# Mutating a minibinder against a Bacteroidota AAA+ ATPase

Our target is an AAA+ ATPase domain-containing protein from Bacteroidota.

Target sequence: MKIKIGQHAIEYPELSIVSGVTLCTGISGSGKTTLLKALHGLIDNDTCITLIENRSTSLMPQQDIWISYLTLEEQLNLFGGKGVLSLAERLKLNSHFVKYPDELSVGQLQRFSLALTMSNDSDIVLLDEPTSALDDDLATIVFQLIEEYVLGNTDMSIVAVTHDIRMKDHFMNSNSWML

Starting minibinder: GLEEILEQVDELIEELRETQGITLDPEKVKSIVRQIVEAKEKGDEEALREAFHELATEVGLAAIVAQQQKAVFDVFEVREQAEEILKRIAGFIQ

This is the structural model for those sequences.
């Protein structure tokens, strides 16, 4: 399967978006981030439009950006969905709600980005390296959160791009895209 | 001076409407910019932070509204646009 992105094409295996968790793996530069952007509609692609089948999408980018003059709580309230603060509390972020982006670690910002993305209640959730900066305890909380979401919503799909062996092991029986 | 800064803000507001579909109220934004300039001249760091916070809120809301009119609503792009606008206005004031 080919997905044309601007003036060049990236070749992908046959893909399908199934309910539940799909792990997307592959070497660096294999087009995993590009694929998520195309699925989210940031890159026009007819094959990705067909794969999505009119379902809504949310994307957690590999590197997020934050507004310097707003606290993280303010930004979650502006951009997140219902329950975003509860998700952030579950990710152990409540003591950091009043902080500005430059006062937070990469792992703390990664967890804020995850809470924001998951809160938007989309049919398809696209996660780019959601646990790469997390210790084992926090990564486990994220895996449990993902499981709860797909169990609580049988039509929901989560596609996660990951190099994290802990995530691969946790979801070893889940659907897989090898790029 | 202040009048030169406000002219740059007017030009930016028009540019954003024309190129990005972002609509900012010129009178509200310029009022906040006047507060920023005044706070900076007085060395009032708390007033400065509060005025930039108000500006960031205004810009963020405008970017959200503009993004809602696109085929794809992308919250990353909203935050990227808002932060870029804030940096440009801060640059005029320097």
């Amino acid at each position: 399967m080919k997905i044309k992105i601007g003036q060049h094409a990236i070749e992908y295996p046959e893909l399908s978006i199934v309910s539940g968790v799909t792990l997307c793996t592959g070497i660096s530069g294999s087009g995993k981030t590009t694929l998520l952007k195309a699925l989210h509609g940031l890159i026009d692609n007819d094959t990705c439009i067909t794969l999505i089948e009119n379902r809504s999408t949310s994307l957690m980018p590999q590197q997020d950006i934050w507004i310097s003059y707003l606290t993280l709580e303010e930004q979650l309230n502006l951009f997140g969905g219902k329950g975003v603060l509860s998700l952030a509390e579950r990710l152990k972020l409540n003591s950091h709600f009043v902080k500005y982006p430059d006062e937070l670690s990469v792992g703390q910002l990664q967890r804020f980005s995850l809470a924001l993305t998951m809160s938007n209640d989309s049919d398809i959730v696209l996660l780019d390296e959601p646990t790469s900066a997390l210790d084992d305890d926090l990564a486990t909380i994220v895996f449990q959160l993902i499981e709860e979401y797909v169990l609580g919503n049988t039509d929901m799909s989560i596609v996660a791009v990951t190099h994290d062996i802990r995530m691969k092991d946790h979801f070893m029986n889940s659907n897989s895209w090898m790029l | 001076g202040l009048e030169e800064i406000l002219e740059q803000v007017d030009e930016l507001i028009e540019e954003l409407r024309e190129t990005q579909g972002i609509t900012l109220d010129p009178e509200k934004v310029k009022s906040i910019v006047r507060q920023i300039v005044e706070a900076k001249e007085k060395g009032d760091e708390e007033a400065l932070r509060e005025a930039f916070h108000e500006l960031a809120t205004e810009v963020g809301l405008a970017a959200i509204v503009a993004q809602q009119q696109k085929a794809v609503f992308d919250v990353f792009e909203v935050r990227e646009q808002a932060e870029e606008i804030l940096k440009r206005i801060a640059g005029f004031i320097q």

Every structure here is a prediction, and every verdict on binding is computed from those structures, not measured.

## Round 1: p.Glu83Asp and p.Leu86Asn

We begin with p.Glu83Asp and p.Leu86Asn, both in the binder's fourth helix, and predicted affinity falls sharply. In the starting design, Glu83 hydrogen-bonds to Ser68 in a target loop, with its backbone among the partners. Aspartate keeps the charge but is one carbon shorter, and here it only rests against target Ile65. Asn86 grazes target Ile67, where leucine brushed Tyr69 as well, and the binder's Val75 and Arg79 also lose contacts. The missing hydrogen bonds are a plausible cause, but we cannot divide the blame between two mutations. The starting design remains the current lead.

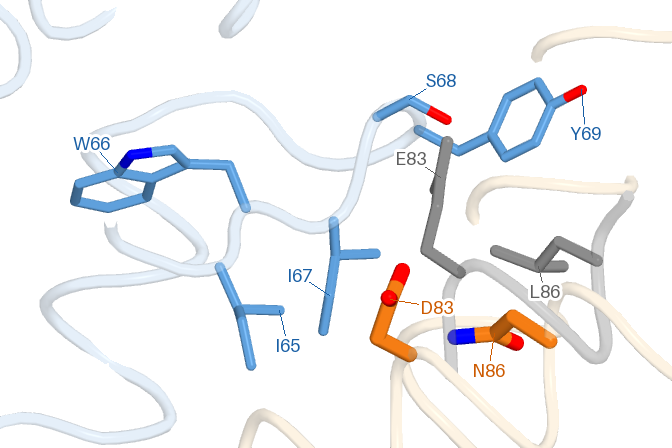
Binder mutations p.Glu83Asp and p.Leu86Asn beside target residues Ile65 to Tyr69, with old side chains in gray, new ones in orange and the target in blue. Each close-up shows one of several predicted models, with close polar atoms joined by dashes; the text follows the consensus of the predictions, so the two can differ.

## Round 2: p.Ile64Trp

Now we move to the third helix with p.Ile64Trp, and predicted affinity holds about steady. The binder's Ile64 lies against Leu78 and Phe79, a hydrophobic patch on a target helix. Tryptophan meets only Phe79. The site apparently has room for a large ring but offers no reward for it, so we keep isoleucine.

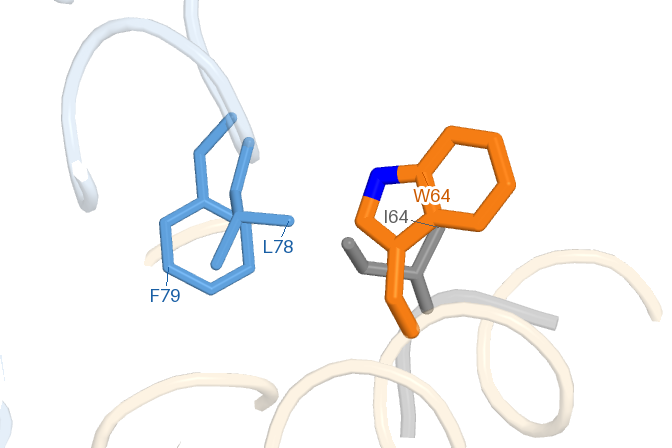
Binder mutation p.Ile64Trp with target Leu78 and Phe79.

## Round 3: p.Val75Ile and p.Glu83Asp

Pairing p.Val75Ile with p.Glu83Asp weakens the modelled interaction. The binder's Val75, in the fourth helix, touches target Phe79 and Leu116, while the larger isoleucine keeps only Phe79. Notice that this time Asp83 does hydrogen-bond to target Ser68, and it leans on Ile67 too. So aspartate can reach, and the loss may reflect poorer geometry there, the altered fit at binder position 75, or both. Neither mutation is kept.

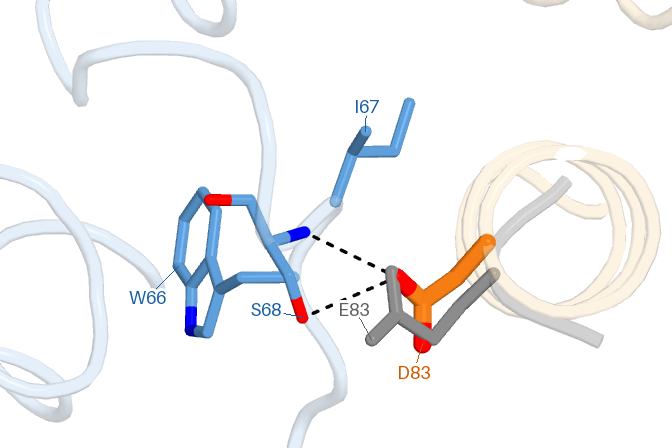
Binder mutation p.Glu83Asp with target Trp66, Ile67 and Ser68.

## Round 4: p.Ile64Leu

With p.Ile64Leu, the binder is predicted to bind more tightly. Leucine stays against target Phe79 but gives up Leu78, and the binder's Val75 loses target Leu116, so the contacts do not explain the gain. Leucine branches farther from the backbone than isoleucine and generally suits a helix better, which may help. This variant becomes the current lead.

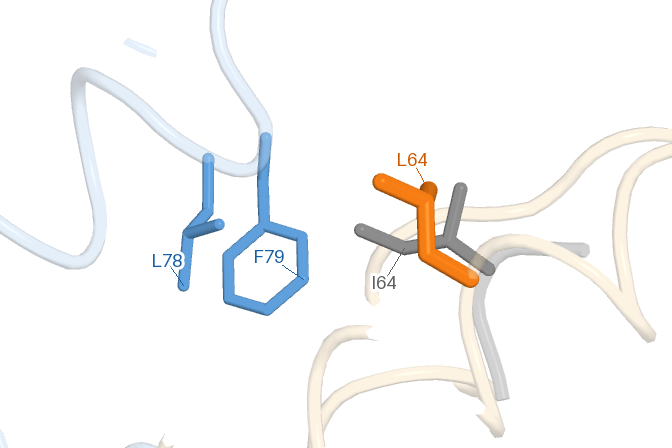
Binder mutation p.Ile64Leu with target Leu78 and Phe79.

## Round 5: p.Val72Thr and p.Arg79Ser

Next come p.Val72Thr and p.Arg79Ser, and predicted affinity decreases. Consider how much the binder's Arg79 does from the fourth helix. It forms a salt bridge with target Asp64, hydrogen-bonds to the backbone of Ile65, and lies along Ile65, Trp66, Ile67 and Phe79. Serine preserves only the backbone hydrogen bond. Meanwhile, in the binder's loop, replacing Val72 with threonine shifts the contact from target Gly41 to His40.

Other binder residues pick up some contacts, yet the pair still falls short and is dropped. Losing arginine's charge and reach is the likelier cause, though this round does not isolate it.

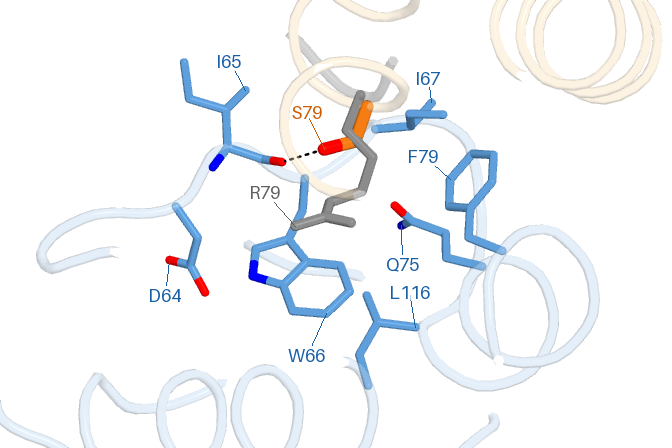
Binder mutation p.Arg79Ser with target Asp64 to Ile67, Gln75, Phe79 and Leu116.

## Round 6: p.Ala56Gly and p.Glu83Thr

Combining p.Ala56Gly with p.Glu83Thr brings a large predicted loss. In the current lead, Ala56 of the third helix nestles against target Tyr69 and Leu70. Glycine, lacking that methyl group, scarcely reaches Leu70, and it tends to loosen helices as well. The short Thr83 keeps a contact with target Ile65 but loses Ile67 and the hydrogen bonds to Ser68. Either mutation could be costly, and we carry neither forward.

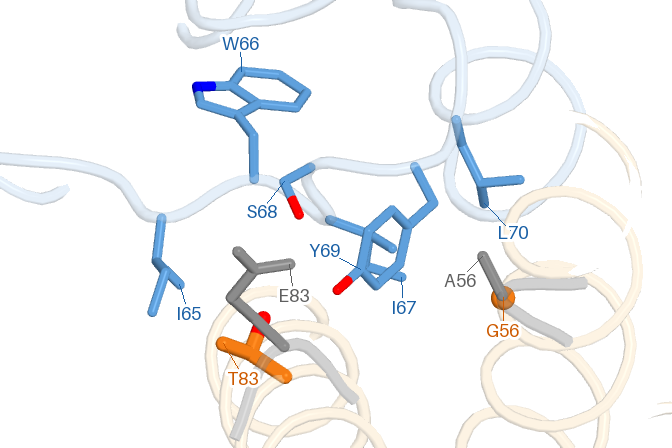
Binder mutations p.Ala56Gly and p.Glu83Thr with target residues Ile65 to Leu70.

## Round 7: p.Glu83Arg and p.Leu86Val

With p.Glu83Arg and p.Leu86Val, the modelled interaction gets far weaker. The prediction cannot place this binder reliably, so we have no new contacts to interpret. What we can say is that arginine reverses the charge of the residue that bonded to target Ser68, and valine shortens a leucine that only skimmed target Ile67 and Tyr69. The current lead stands.

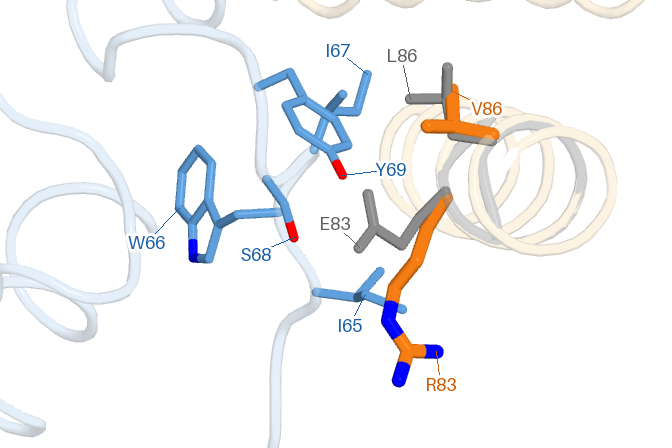
Binder mutations p.Glu83Arg and p.Leu86Val, laid onto the current lead's pose, with target residues Ile65 to Tyr69.

## Round 8: p.Gly60Leu and p.Phe76Met

Here we have p.Gly60Leu and p.Phe76Met, and the result is a predicted loss. The binder's Gly60, in the third helix, has no consistent partner, whereas leucine reaches target Ile67, Leu78 and Phe79. In the fourth helix, Phe76 sits against target Pro61, Asp64 and Ile65. The flexible methionine keeps Pro61 but trades the others for Leu42 and Leu59.

Elsewhere, binder Arg49 gains target Tyr100, while binder Leu61, Val72 and Val78 each lose a contact. Leucine may crowd its neighbours, or the aromatic ring may be missed. Either way, new contacts need not add up to a better design, and we discard the pair.

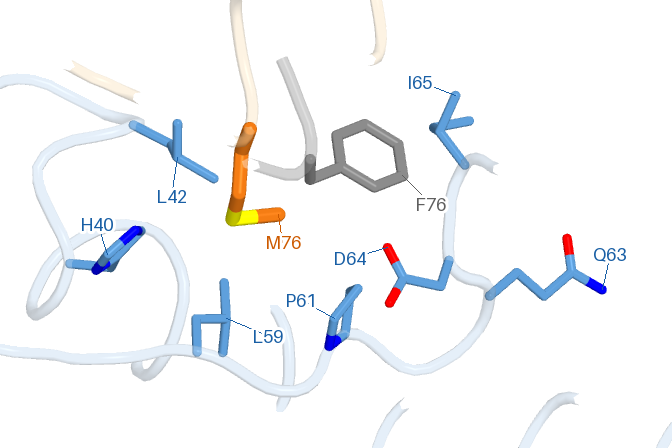
Binder mutation p.Phe76Met with target His40, Leu42, Leu59, Pro61 and Gln63 to Ile65.

## Round 9: p.Glu83Arg

On its own, p.Glu83Arg makes predicted affinity drop steeply. Arginine still touches target Ile65, but the contact with Ile67 and the hydrogen bonds to Ser68 are gone. Glutamate's side chain accepts hydrogen bonds, while arginine's is a bulky donor, so we can infer that this stretch of the target prefers an acceptor. This mutation is enough for a large loss without any change at binder position 86. Glu83 stays.

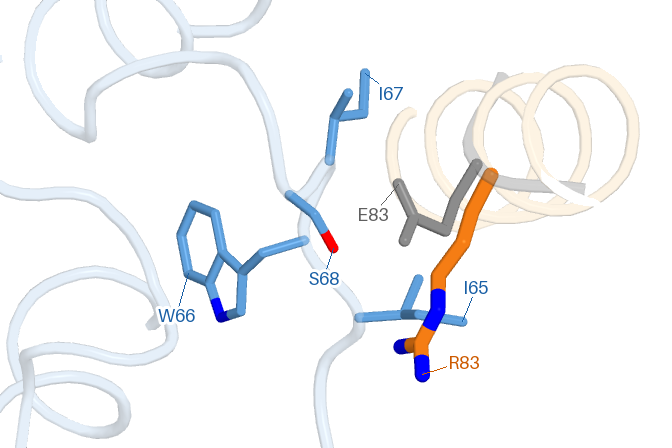
Binder mutation p.Glu83Arg with target residues Ile65 to Ser68.

## Round 10: p.Leu64Ala

After p.Leu64Ala, the design is predicted to bind more weakly. Alanine still touches target Phe79, but with much less hydrophobic surface to offer. The binder's Val75 also loses that ring, while its Val72 and Glu83 lose target Gly41 and Ile65, respectively. A larger side chain at binder position 64 seems to help seat the surrounding interface, and we retain leucine.

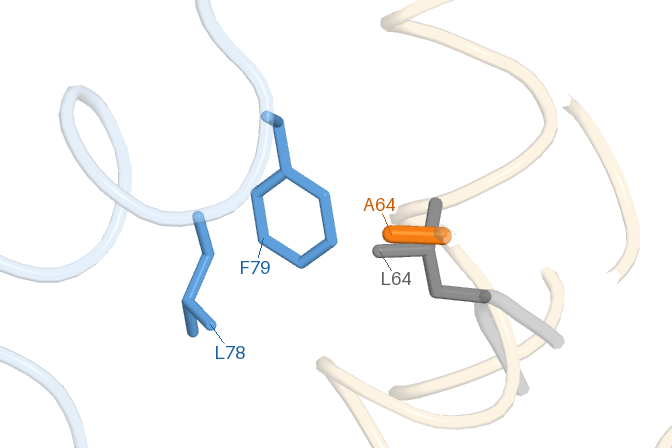
Binder mutation p.Leu64Ala with target Leu78 and Phe79.

## Round 11: p.Phe76Tyr

Adding a hydroxyl through p.Phe76Tyr leaves the modelled interaction essentially unchanged. Tyrosine meets the same target residues as phenylalanine, namely Pro61, Asp64 and Ile65, and makes no new hydrogen bond. The binder's Glu83 slips off target Ile65 at no evident cost. The shared ring appears to do the work, and the current lead keeps Phe76.

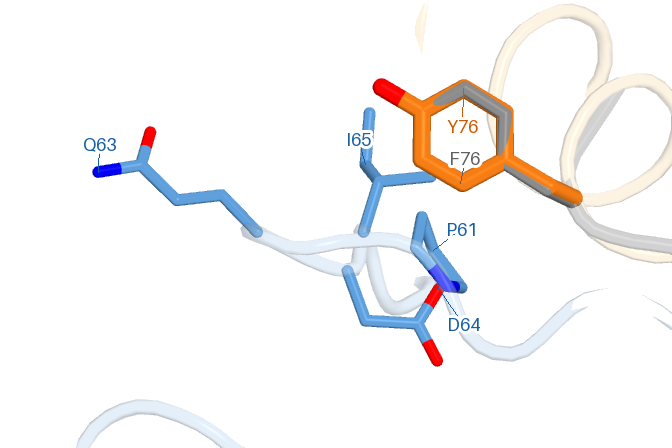
Binder mutation p.Phe76Tyr with target Pro61 and Gln63 to Ile65.

## Round 12: p.Gly60Ala and p.Lys87Gln

Now take p.Gly60Ala with p.Lys87Gln: predicted affinity rises. Neither original residue has a persistent contact with the target. Ala60 lightly touches target Ile67, Leu70, Leu78 and Phe79, and Gln87, in the fourth helix, just brushes target Ser68. The binder's Leu61 loses target Leu78.

A methyl group may fill a small hydrophobic gap without the crowding that leucine could cause, and alanine also favors a helix more than glycine does. Still, the gain belongs to the pair, and both mutations enter the current lead.

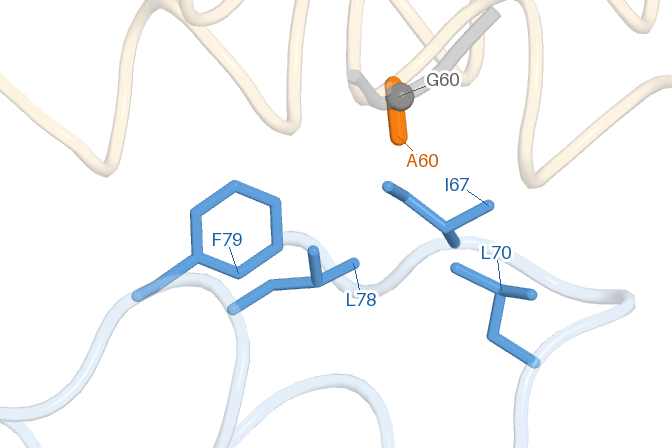
Binder mutation p.Gly60Ala with target Ile67, Leu70, Leu78 and Phe79.

## Round 13: p.Ala56Glu

The single mutation p.Ala56Glu produces a large decrease in predicted affinity. Where alanine simply rests on target Leu70, glutamate touches Ile67, Tyr69 and Leu70 and hydrogen-bonds to the backbone of the latter two. But look at the rest of the interface. Although some contacts appear, binder Val72, Phe76 and Arg79 lose their contacts with target Gly41, Asp64 and Ile65, respectively. A long, charged side chain in this snug, largely hydrophobic spot probably shifts the binder and costs more than its hydrogen bonds repay. We keep Ala56.

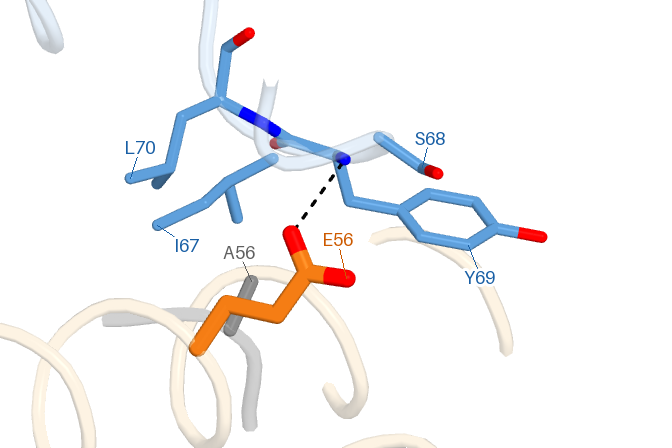
Binder mutation p.Ala56Glu with target residues Ile67 to Leu70.

## Round 14: p.Arg79Tyr

With p.Arg79Tyr, the binder is predicted to bind far more weakly. The ring finds plenty of company in target Trp66, Ile67, Gln75, Phe79 and Leu116, and the binder's Ala60 and Phe76 gain contacts too. However, the salt bridge to target Asp64 and the hydrogen bond to the Ile65 backbone both disappear. The serine variant also lacked that salt bridge, which suggests that the charge pairing matters and that extra packing cannot replace it. Arg79 remains in the binder.

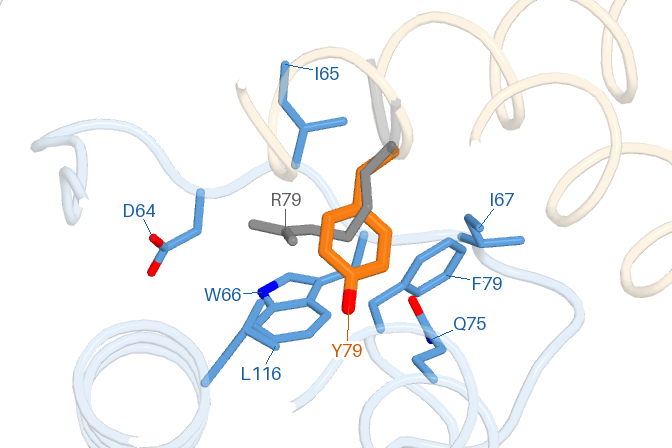
Binder mutation p.Arg79Tyr with target Asp64 to Ile67, Gln75, Phe79 and Leu116.

## Round 15: p.Leu64Val and p.Asp74Glu

When p.Leu64Val accompanies p.Asp74Glu, predicted affinity falls. Valine makes only glancing contact with target Phe79. In the binder's loop, Asp74 hydrogen-bonds to target His40 and lies against Leu42, and glutamate keeps only the hydrogen bond. Binder Val72, Phe76 and Arg79 also shed contacts. The result fits what we saw when alanine shortened binder position 64, although Glu74 may contribute. We keep neither.

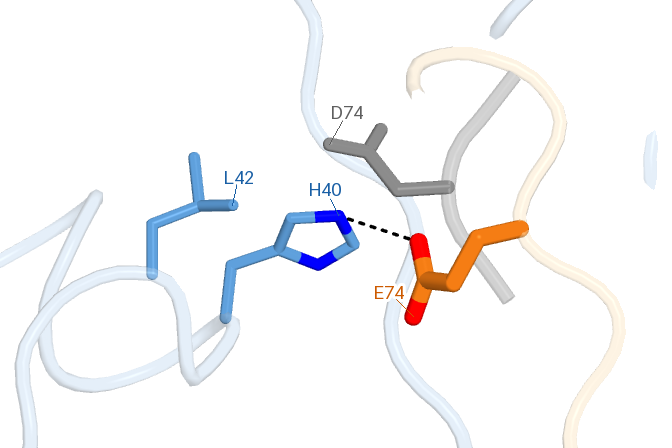
Binder mutation p.Asp74Glu with target His40 and Leu42.

## Round 16: p.Phe52His and p.Gln87Lys

Together, p.Phe52His and p.Gln87Lys make no appreciable difference to predicted affinity. In the binder's third helix, histidine lies against target Tyr69 just as phenylalanine does, so either flat ring seems to serve. Restoring Lys87 removes the faint contact with target Ser68. This hints that Ala60 supplied most of the gain in round 12, though His52 could be masking a cost. The current lead is unchanged.

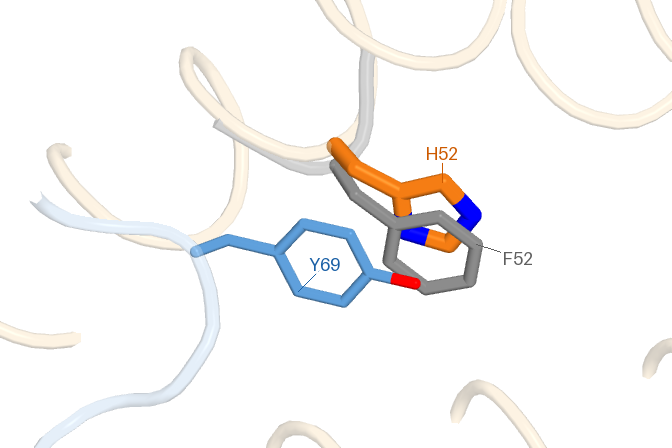
Binder mutation p.Phe52His with target Tyr69.

## Round 17: p.Arg49Ala and p.Glu83Gln

With p.Arg49Ala and p.Glu83Gln, predicted affinity again stays about level. Alanine gives up the contact that Arg49, in the third helix, makes with target Tyr100. Glutamine reproduces glutamate's interactions, touching target Ile65 and hydrogen-bonding to Ser68, backbone included. It has the same length and can still accept a hydrogen bond, so reach and bonding appear to matter more here than negative charge. With nothing gained, the current lead stays.

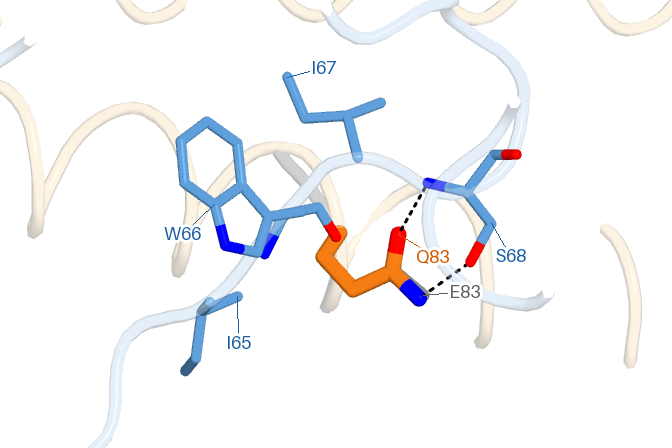
Binder mutation p.Glu83Gln with target residues Ile65 to Ser68.

## What this target wants from a binder

The best design overall comes from round 12 and carries p.Gly60Ala, p.Ile64Leu and p.Lys87Gln. It is predicted to bind far more tightly than the starting design, and its interface is modelled with confidence.

Final sequence: GLEEILEQVDELIEELRETQGITLDPEKVKSIVRQIVEAKEKGDEEALREAFHELATEVALAALVAQQQKAVFDVFEVREQAEEILQRIAGFIQ

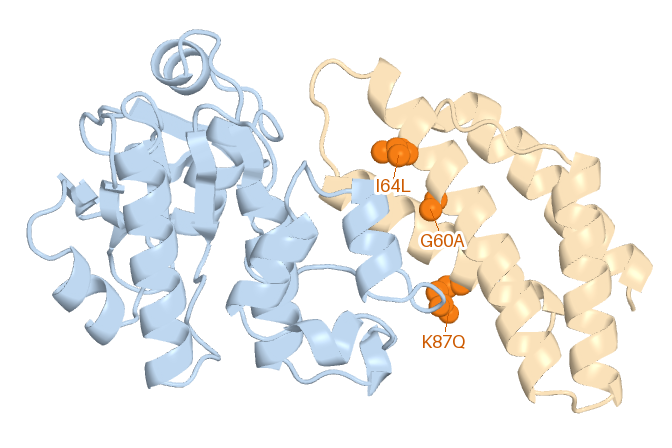
The whole final complex, with the target in pale blue, the binder in pale orange and the side chains that differ from the start as orange spheres.

Along the target loop from Asp64 to Ser68, the predictions favor two polar anchors on the binder. One is arginine at position 79, pairing with target Asp64 and bonding to the Ile65 backbone. The other is glutamate at position 83, or apparently glutamine, accepting hydrogen bonds from target Ser68. Beside them, binder position 76 does well with phenylalanine or tyrosine against target Pro61, Asp64 and Ile65.

Around target Leu70 and Phe79, the predictions favor hydrophobic side chains of the proper size: alanine at binder positions 56 and 60, and leucine at 64. Binder Val75 and Val78 complete the contact with target Phe79. At the edges, a ring at binder position 52 meets target Tyr69, and binder Asp74 bonds to target His40. Binder His53 bonds to target Glu74, though no mutation tests it. Binder positions 49 and 87 seem more forgiving.

As for what to avoid in the binder, the clearest predicted losses come from arginine at 83, tyrosine at 79, glutamate at 56 and alanine at 64. Shorter residues at 79 and 83, glycine at 56, leucine at 60 and valine at 64 also fare poorly, though only ever alongside another mutation. Above all, the predictions favor small improvements in fit that leave both polar anchors in place over bulkier side chains that merely touch more of the target.